Mutating an antibody Fv against a monooxygenase

The target was a monooxygenase, with this sequence: MSSTEEQAFDYVGIALGRSVEGDALAEALAEGEGVELVPQASYWEVKARGRLRLDFEELSEATGLDVDSELIQVLMSTYYGRMVNTDEAILLFHDPLEAMEYM

The starting antibody Fv, with its heavy and light chains each numbered sequentially: VH: QVQLQESGPGLVAPSQSLSITCTVSGFSLTSNFVNWVRQPPGKGLEWLGMIFSKGREFYNSALKSRLSISKDNSKSQVFLKMNSLHTDDTARYYCARHERISLDYWGQGTTLTVSS VL: DIVLTQSPASLSASVGETVTITCRASGNLEGYVAWYQQKQGKSPQLLVYSAALLADGVPSRFSGSGSGTQYSLKINSLQPEDFGSYYCQHVSDGSLTFGGGTKLEIK

All structures and binding outcomes here were computed, and none was checked by experiment.

Variant 1. Heavy Phe58, which lay against target Met100, was changed to Trp, and heavy Ile101 to Phe. Ile101, in CDR-H3, had touched target His94 and Asp95 and made a backbone hydrogen bond to the latter. Predicted binding was much weaker, so the starting design remained the template. The complex could not be modelled reliably, leaving crowding by the larger rings as only a guess.

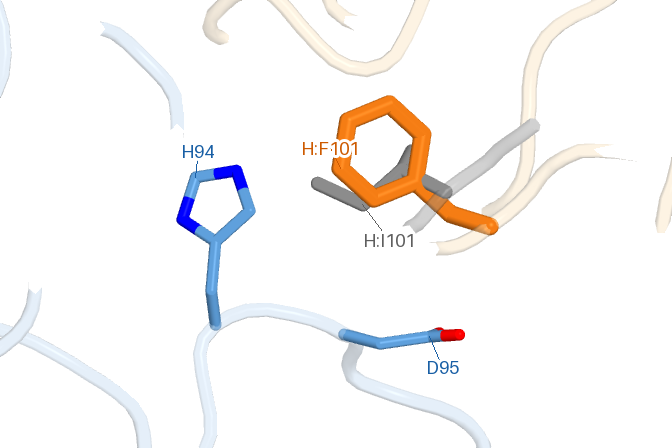
Heavy Ile101 to Phe beside target His94 and Asp95, with the old side chain in gray, the new one in orange and the target's residues in blue. Throughout, dashed lines are the polar contacts of just the one model drawn; a bond that most other predictions lack is treated as absent in the text.

Variant 2. Heavy Ile101 to Gln came with light Tyr49 to Arg and light Ala52 to Phe. Ile101 had sat against target His94 and Asp95, the framework Tyr49 had grazed target Asp10 and Arg49, and Ala52 had no steady partner. By the model, this variant was less likely to bind. Its placement was too uncertain to show why.

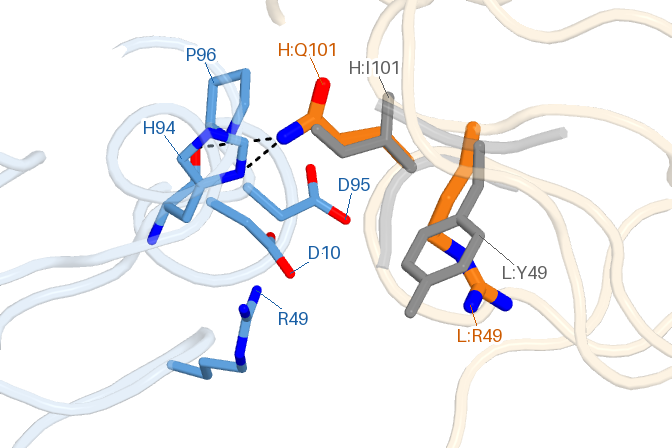
Heavy Ile101 to Gln and light Tyr49 to Arg, with target Asp10, Arg49, His94 and Asp95.

Variant 3. Heavy Lys54, which touched target Glu101 and made a backbone hydrogen bond to it, went to Ile, and the unengaged light Ala52 to Trp. Computed binding went down. Ile54 kept both interactions, while Trp52 reached target Phe9 and light Leu53 lost target Ala8. Removing a positive charge beside a glutamate may have hurt, or the indole may have displaced CDR-L2.

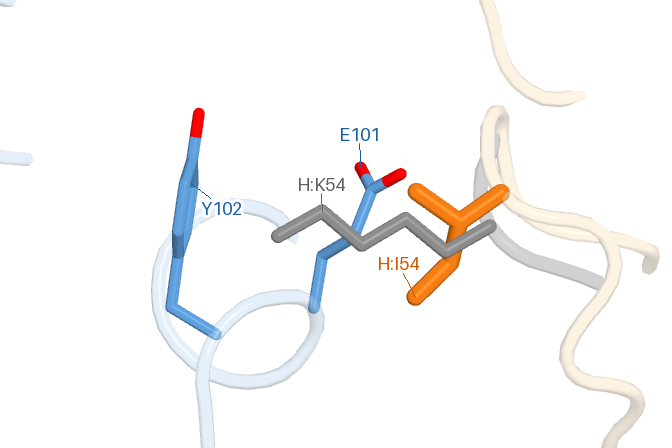
Heavy Lys54 to Ile near target Glu101 and Tyr102.

Variant 4. The mutations were heavy Ser53 to Tyr, heavy Arg100 to Leu and light Gly31 to Leu. Ser53 had made a backbone hydrogen bond to target Glu101, Arg100 had brushed target Asp10 and Asp95, and Gly31 had no lasting contact. Predicted binding weakened, and there was no dependable structure from which to assign a cause.

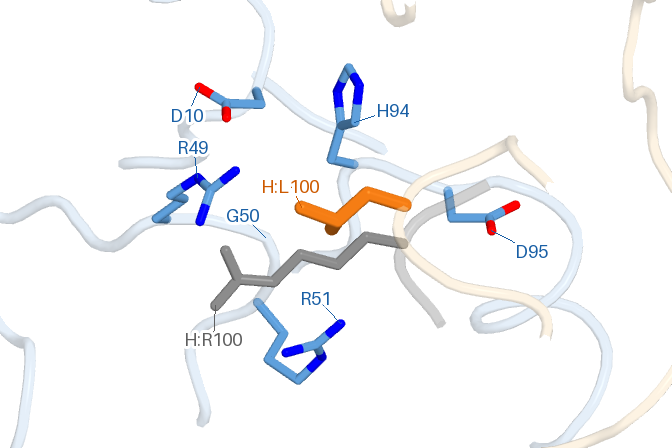
Heavy Arg100 to Leu among target Asp10, Arg49, Arg51, His94 and Asp95.

Variant 5. Two neighbors changed, light Tyr49 to Met and light Ser50 to Phe. Both had lightly touched target Asp10, with Tyr49 also near target Arg49 and Ser50 near target Phe9 and His94. The model made this pair less likely to bind. It found no convincing arrangement of the complex, so the reason stayed open.

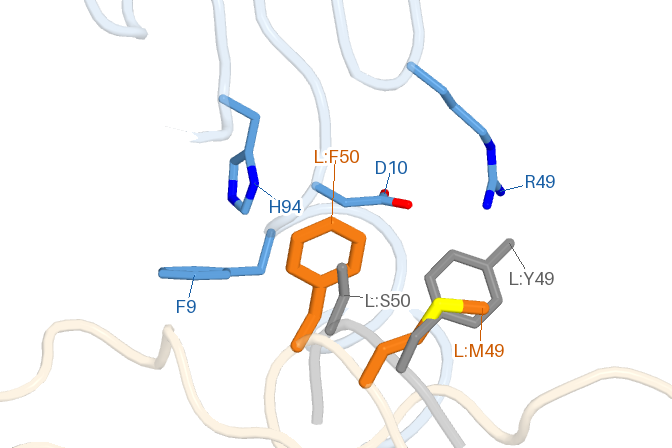
Light Tyr49 to Met and Ser50 to Phe, with target Phe9, Asp10, Arg49 and His94.

Variant 6. In CDR-H2, heavy Met50 went to Trp and heavy Phe52 to Tyr. Both had rested on target Leu97, and Phe52 also on target Met100 and Glu101. Computed binding fell sharply. The new contacts could not be established, but this hydrophobic patch against the target's helix may have had little room for extra bulk or a hydroxyl.

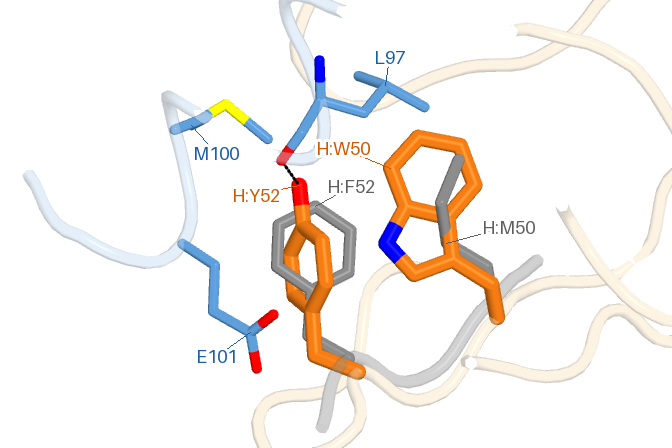
Heavy Met50 to Trp and Phe52 to Tyr facing target Leu97, Met100 and Glu101.

Variant 7. Heavy Phe33 to Lys was paired with heavy Ile101 to Thr. The CDR-H1 phenylalanine had lain across target Leu97, Glu98 and Glu101, and the isoleucine against target His94 and Asp95. Predicted binding was much stronger, and this variant became the template. Lys33 still touched Leu97 and formed salt bridges with both glutamates, while Thr101 gave up His94 but kept its packing and backbone bond with Asp95. Heavy Ser53 added a hydrogen bond to target Glu101, and light Tyr32 one to the backbone of target His94. Heavy Glu99 lost its salt bridge to target Arg51, and heavy Lys54 eased off target Glu101. Lysine plausibly suited the site by offering methylenes to the leucine and a charge to the acids, although its share could not be separated from the threonine's.

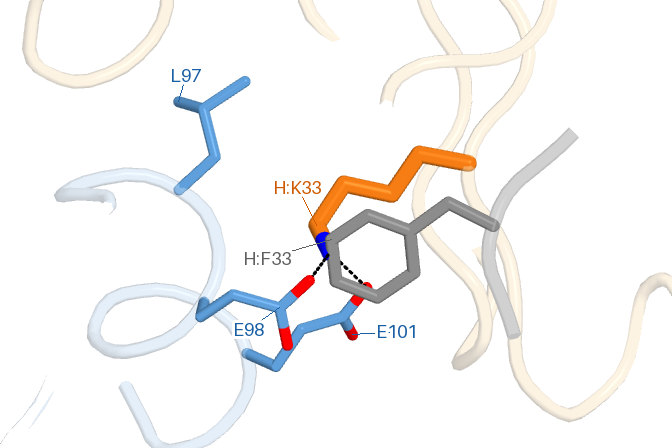
Heavy Phe33 to Lys beside target Leu97, Glu98 and Glu101.

Variant 8. On the new template, heavy Phe52 went to Met, light Ala51 to Val and light Leu96 to Ile. Only Phe52 had steady contacts, with target Leu97, Met100 and Glu101. The variant was far less likely to bind, by the model. Met52 traded target Met100 for Glu98, and heavy Lys33 lost its hold on target Leu97 and Glu101, ending up near the like charge of target Arg51. Val51 stayed clear and Ile96 only grazed target Leu97. The phenyl ring may have helped position the lysine.

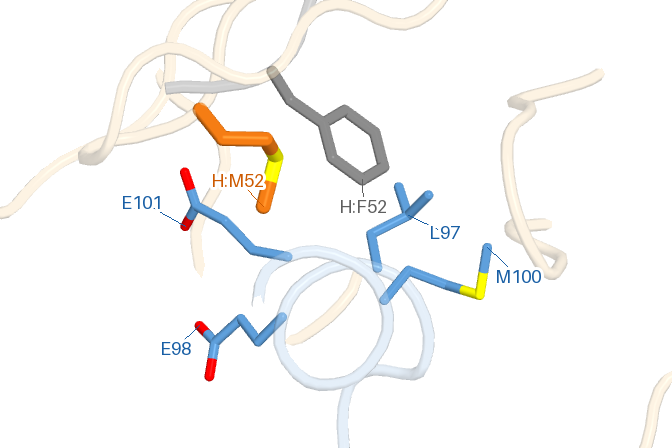
Heavy Phe52 to Met with target Leu97, Glu98, Met100 and Glu101.

Variant 9. Heavy Lys33, the partner of target Glu98 and Glu101, was mutated to Ile. With it, heavy Met50, on target Leu97, went to Tyr, and light Leu53, on target Asp10, to Trp. Computed binding dropped steeply. Ile33 and Tyr50 both touched Leu97, Trp53 moved to target Glu6 and Phe9, and heavy Arg100 approached target Arg49, another positive charge. Loss of the lysine's salt bridges was a likely contributor.

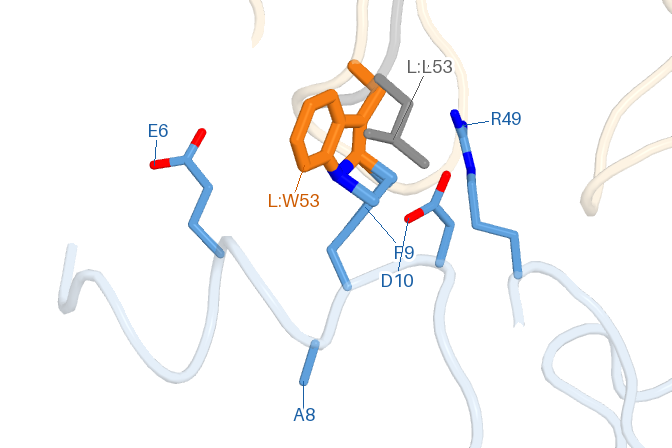
Light Leu53 to Trp near target Glu6, Phe9 and Asp10.

Variant 10. This combined heavy Phe52 to Trp, light Glu30 to Asp and light Leu53 to Trp. Phe52 had covered target Leu97, Met100 and Glu101, Glu30 had formed a salt bridge with target Arg82, and Leu53 had touched target Asp10. Predicted binding was far weaker. Without a trustworthy model of the complex, neither the larger rings nor the shorter acid could be singled out.

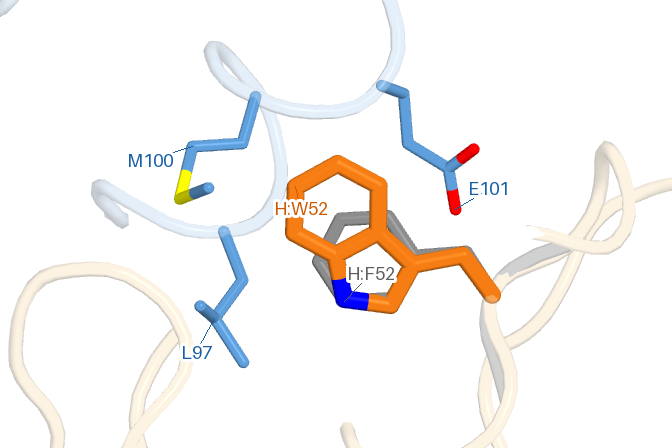
Heavy Phe52 to Trp, with the variant laid onto the template's pose, beside target Leu97, Met100 and Glu101.

Variant 11. Heavy Phe52, on the target's helix, again went to Trp, now with heavy Lys54 to Ser and heavy Arg100 to Lys. Those two had only skimmed target Glu101 and Asp95, respectively. The model rated the variant much less likely to bind. Trp52 kept the phenylalanine's partners and Lys100 stayed marginal, but Ser54 lost contact and heavy Ser53 lost its hydrogen bonds to target Glu101. Changing both of Ser53's neighbors may have shifted the loop.

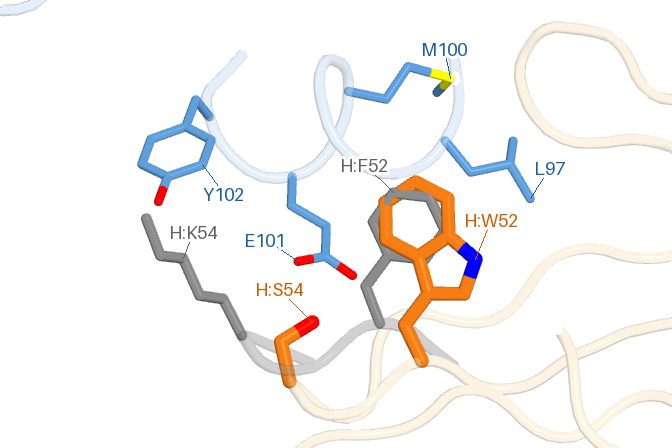
Heavy Phe52 to Trp and Lys54 to Ser, with target Leu97, Met100, Glu101 and Tyr102.

Variant 12. Light Tyr32 went to Phe and light Ser92 to His. The tyrosine had lain on target His94 and Pro96 and hydrogen-bonded to the His94 backbone, while the serine just reached target Leu97. Computed binding declined. Phe32 kept the packing without the bond, and His92 remained peripheral. The missing bond was the visible difference, but the contacts did not establish it as the cause.

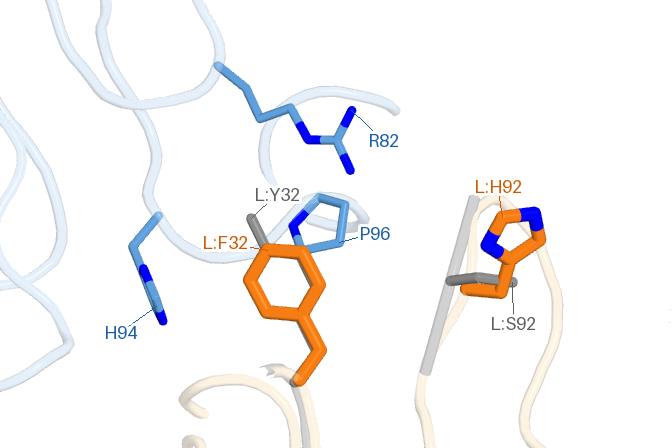
Light Tyr32 to Phe and Ser92 to His near target Arg82, His94 and Pro96.

Variant 13. Heavy Phe52 to Met and light Ala51 to Val were repeated, this time leaving light Leu96 alone. Of the two, only Phe52 had engaged the target, at Leu97, Met100 and Glu101. Predicted binding was again much weaker, so the drop in variant 8 had not required light Ile96. Met52 let go of target Met100, and heavy Lys33 once more lost its bridge to target Glu101 and neared target Arg51. That pointed to the missing ring, though Val51 was not excluded.

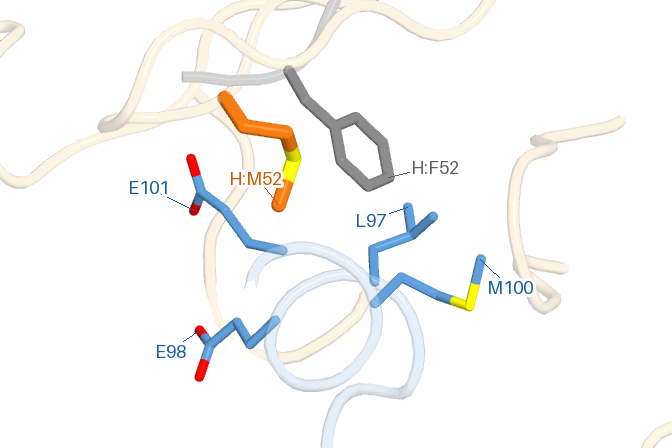
Heavy Phe52 to Met facing target Leu97, Glu98, Met100 and Glu101.

Variant 14. Heavy Phe52 to Leu was joined by light Tyr32 to Arg and light Ser50 to Val. In the template, Phe52 lay on the target's helix, and both light residues touched and hydrogen-bonded to target His94. Binding became less likely, by the model. Leu52 kept the ring's partners, yet heavy Lys33 lost its bridge to target Glu101. Both bonds to His94 disappeared, Val50 took over target Asp10 from light Leu53, and Arg32 sat close to target Arg82. Repulsion between the arginines and the broken salt bridge could each have contributed.

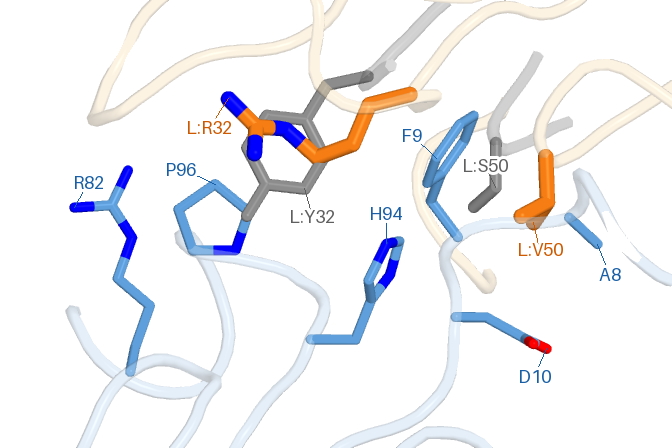
Light Tyr32 to Arg and Ser50 to Val, with target Asp10, Arg82, His94 and Pro96.

Variant 15. Heavy Arg100 went to Tyr, light Tyr32 to Leu and light Leu96 to Ile. Arg100 had merely brushed target Asp95, Tyr32 had engaged target His94 and Pro96, and Leu96 had no steady contact. Computed binding went up, and all three mutations entered the template. Tyr100 hydrogen-bonded to target Asp10 and nestled against it and target Gly50, His94 and Asp95. Leu32 kept the packing at its site, Ile96 stayed off the target, and light Ser67 gained target Phe9. Heavy His98 and light Leu53 lost packing on target Asp95 and Asp10, respectively, and the hydrogen bonds from light positions 32 and 50 to target His94 proved dispensable here. The new tyrosine, filling an underused site, seemed the likeliest source of the gain, but it was never tested alone.

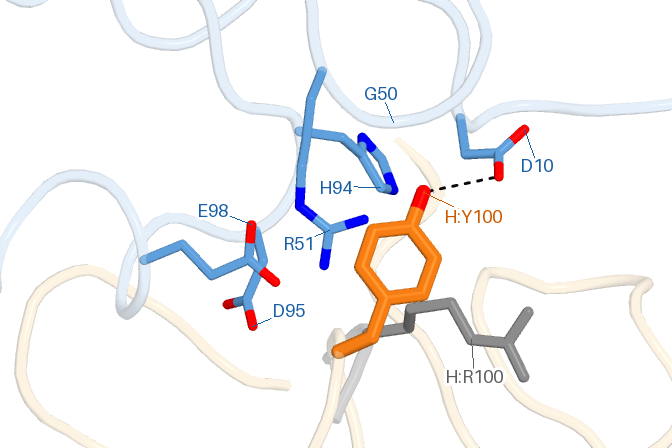
Heavy Arg100 to Tyr among target Asp10, Gly50, His94 and Asp95.

Variant 16. Heavy Met50, against target Leu97, was changed to Phe, and light Ala52, now faintly touching target Ser3 and Gln7, to His. The result was weaker predicted binding. Phe50 stayed on Leu97 and His52 met target Phe9, but heavy Tyr100 lost its hydrogen bond to target Asp10 and heavy Glu99 came close to target Glu98. The larger side chains may have nudged CDR-H3 into a poorer polar fit.

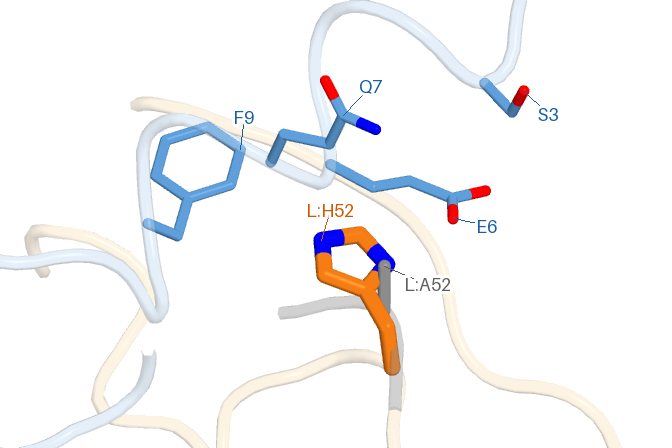
Light Ala52 to His near target Ser3, Glu6, Gln7 and Phe9.

Variant 17. The mutations were heavy Met50 to Trp, light Gly31 to Met and light Ala52 to Phe. Met50 had rested on target Leu97, Gly31 had grazed target Phe9 and His94, and Ala52 had skimmed target Ser3 and Gln7. Computed binding went down a long way. Trp50 still touched Leu97, Met31 made only glancing contacts, and Phe52 settled on target Ala8 and Phe9 as light Ser67 left Phe9. Heavy Arg56 even gained a hydrogen bond to the backbone of target Met103. These contacts did not explain so large a loss.

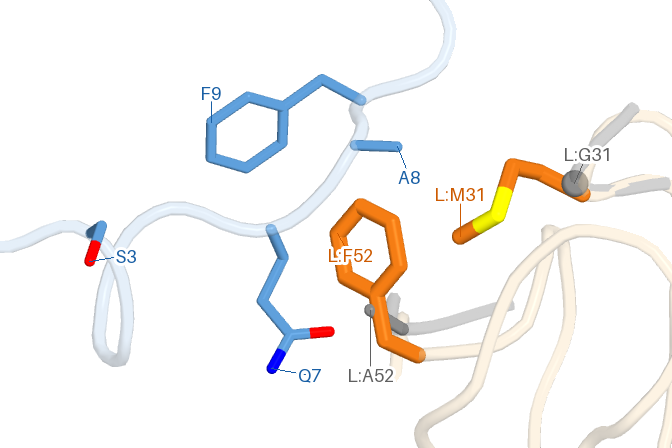
Light Ala52 to Phe and Gly31 to Met, with target Ser3, Gln7, Ala8 and Phe9.

Variant 18. Heavy Phe52, spanning target Leu97, Met100 and Glu101, went to Ser, and light Ser50, at the edge of target Asp10 and His94, to Asn. By the model, the variant was far less likely to bind. Ser52 hydrogen-bonded to Glu101 but reached neither hydrophobic residue, and heavy Lys33 lost its packing and its bridge to target Glu101. Asn50 touched target His94, heavy Phe58 reached target Leu97, and heavy Arg56 bonded to the target backbone at Met100 and Met103. These additions apparently could not replace the ring.

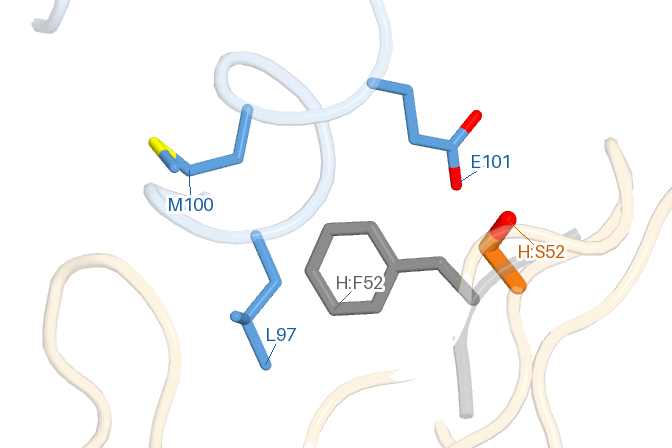
Heavy Phe52 to Ser beside target Leu97, Met100 and Glu101.

The best design was variant 15, carrying heavy Phe33 to Lys, Arg100 to Tyr and Ile101 to Thr, and light Tyr32 to Leu and Leu96 to Ile. Its interface was modelled with confidence, and its predicted binding was much stronger than the starting design's.

Its sequence was: VH: QVQLQESGPGLVAPSQSLSITCTVSGFSLTSNKVNWVRQPPGKGLEWLGMIFSKGREFYNSALKSRLSISKDNSKSQVFLKMNSLHTDDTARYYCARHEYTSLDYWGQGTTLTVSS VL: DIVLTQSPASLSASVGETVTITCRASGNLEGLVAWYQQKQGKSPQLLVYSAALLADGVPSRFSGSGSGTQYSLKINSLQPEDFGSYYCQHVSDGSITFGGGTKLEIK

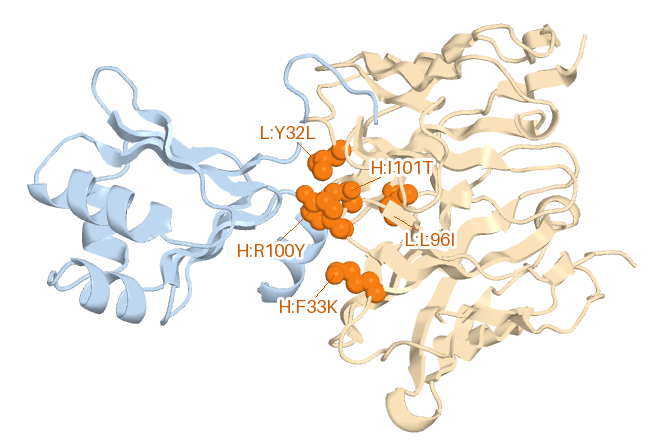
The whole final complex, with the target in pale blue, the binder in pale orange and the side chains that differ from the start as orange spheres.

The predictions favored a binder that gripped the target from His94 to Glu101, covering Leu97 and Met100 with hydrophobic side chains: heavy Met50, Phe52 and Phe58, and light Val91. The nearby acids were best met with a positive charge and hydrogen bonds, from heavy Lys33 and Ser53 to target Glu101, and from heavy His98 and the backbone of the compact heavy Thr101 to target Asp95. Around this core, the preferred design had a hydrogen-bonding aromatic at heavy 100 reaching target Asp10, a leucine at light 32 on target His94 and Pro96, and acids at light 30 and 93 facing target Arg82.

The predictions disfavored every variant that replaced heavy Phe52, put an aromatic ring at heavy 50 or light 52, or placed tryptophan at light 53, as well as those that removed heavy Lys33 or set an arginine beside target Arg82. Because mutations always came in groups, these preferences were inferred from combinations. Extra contacts at the rim did not rescue predicted binding once the packing and charge pairing along the target's helix were disturbed.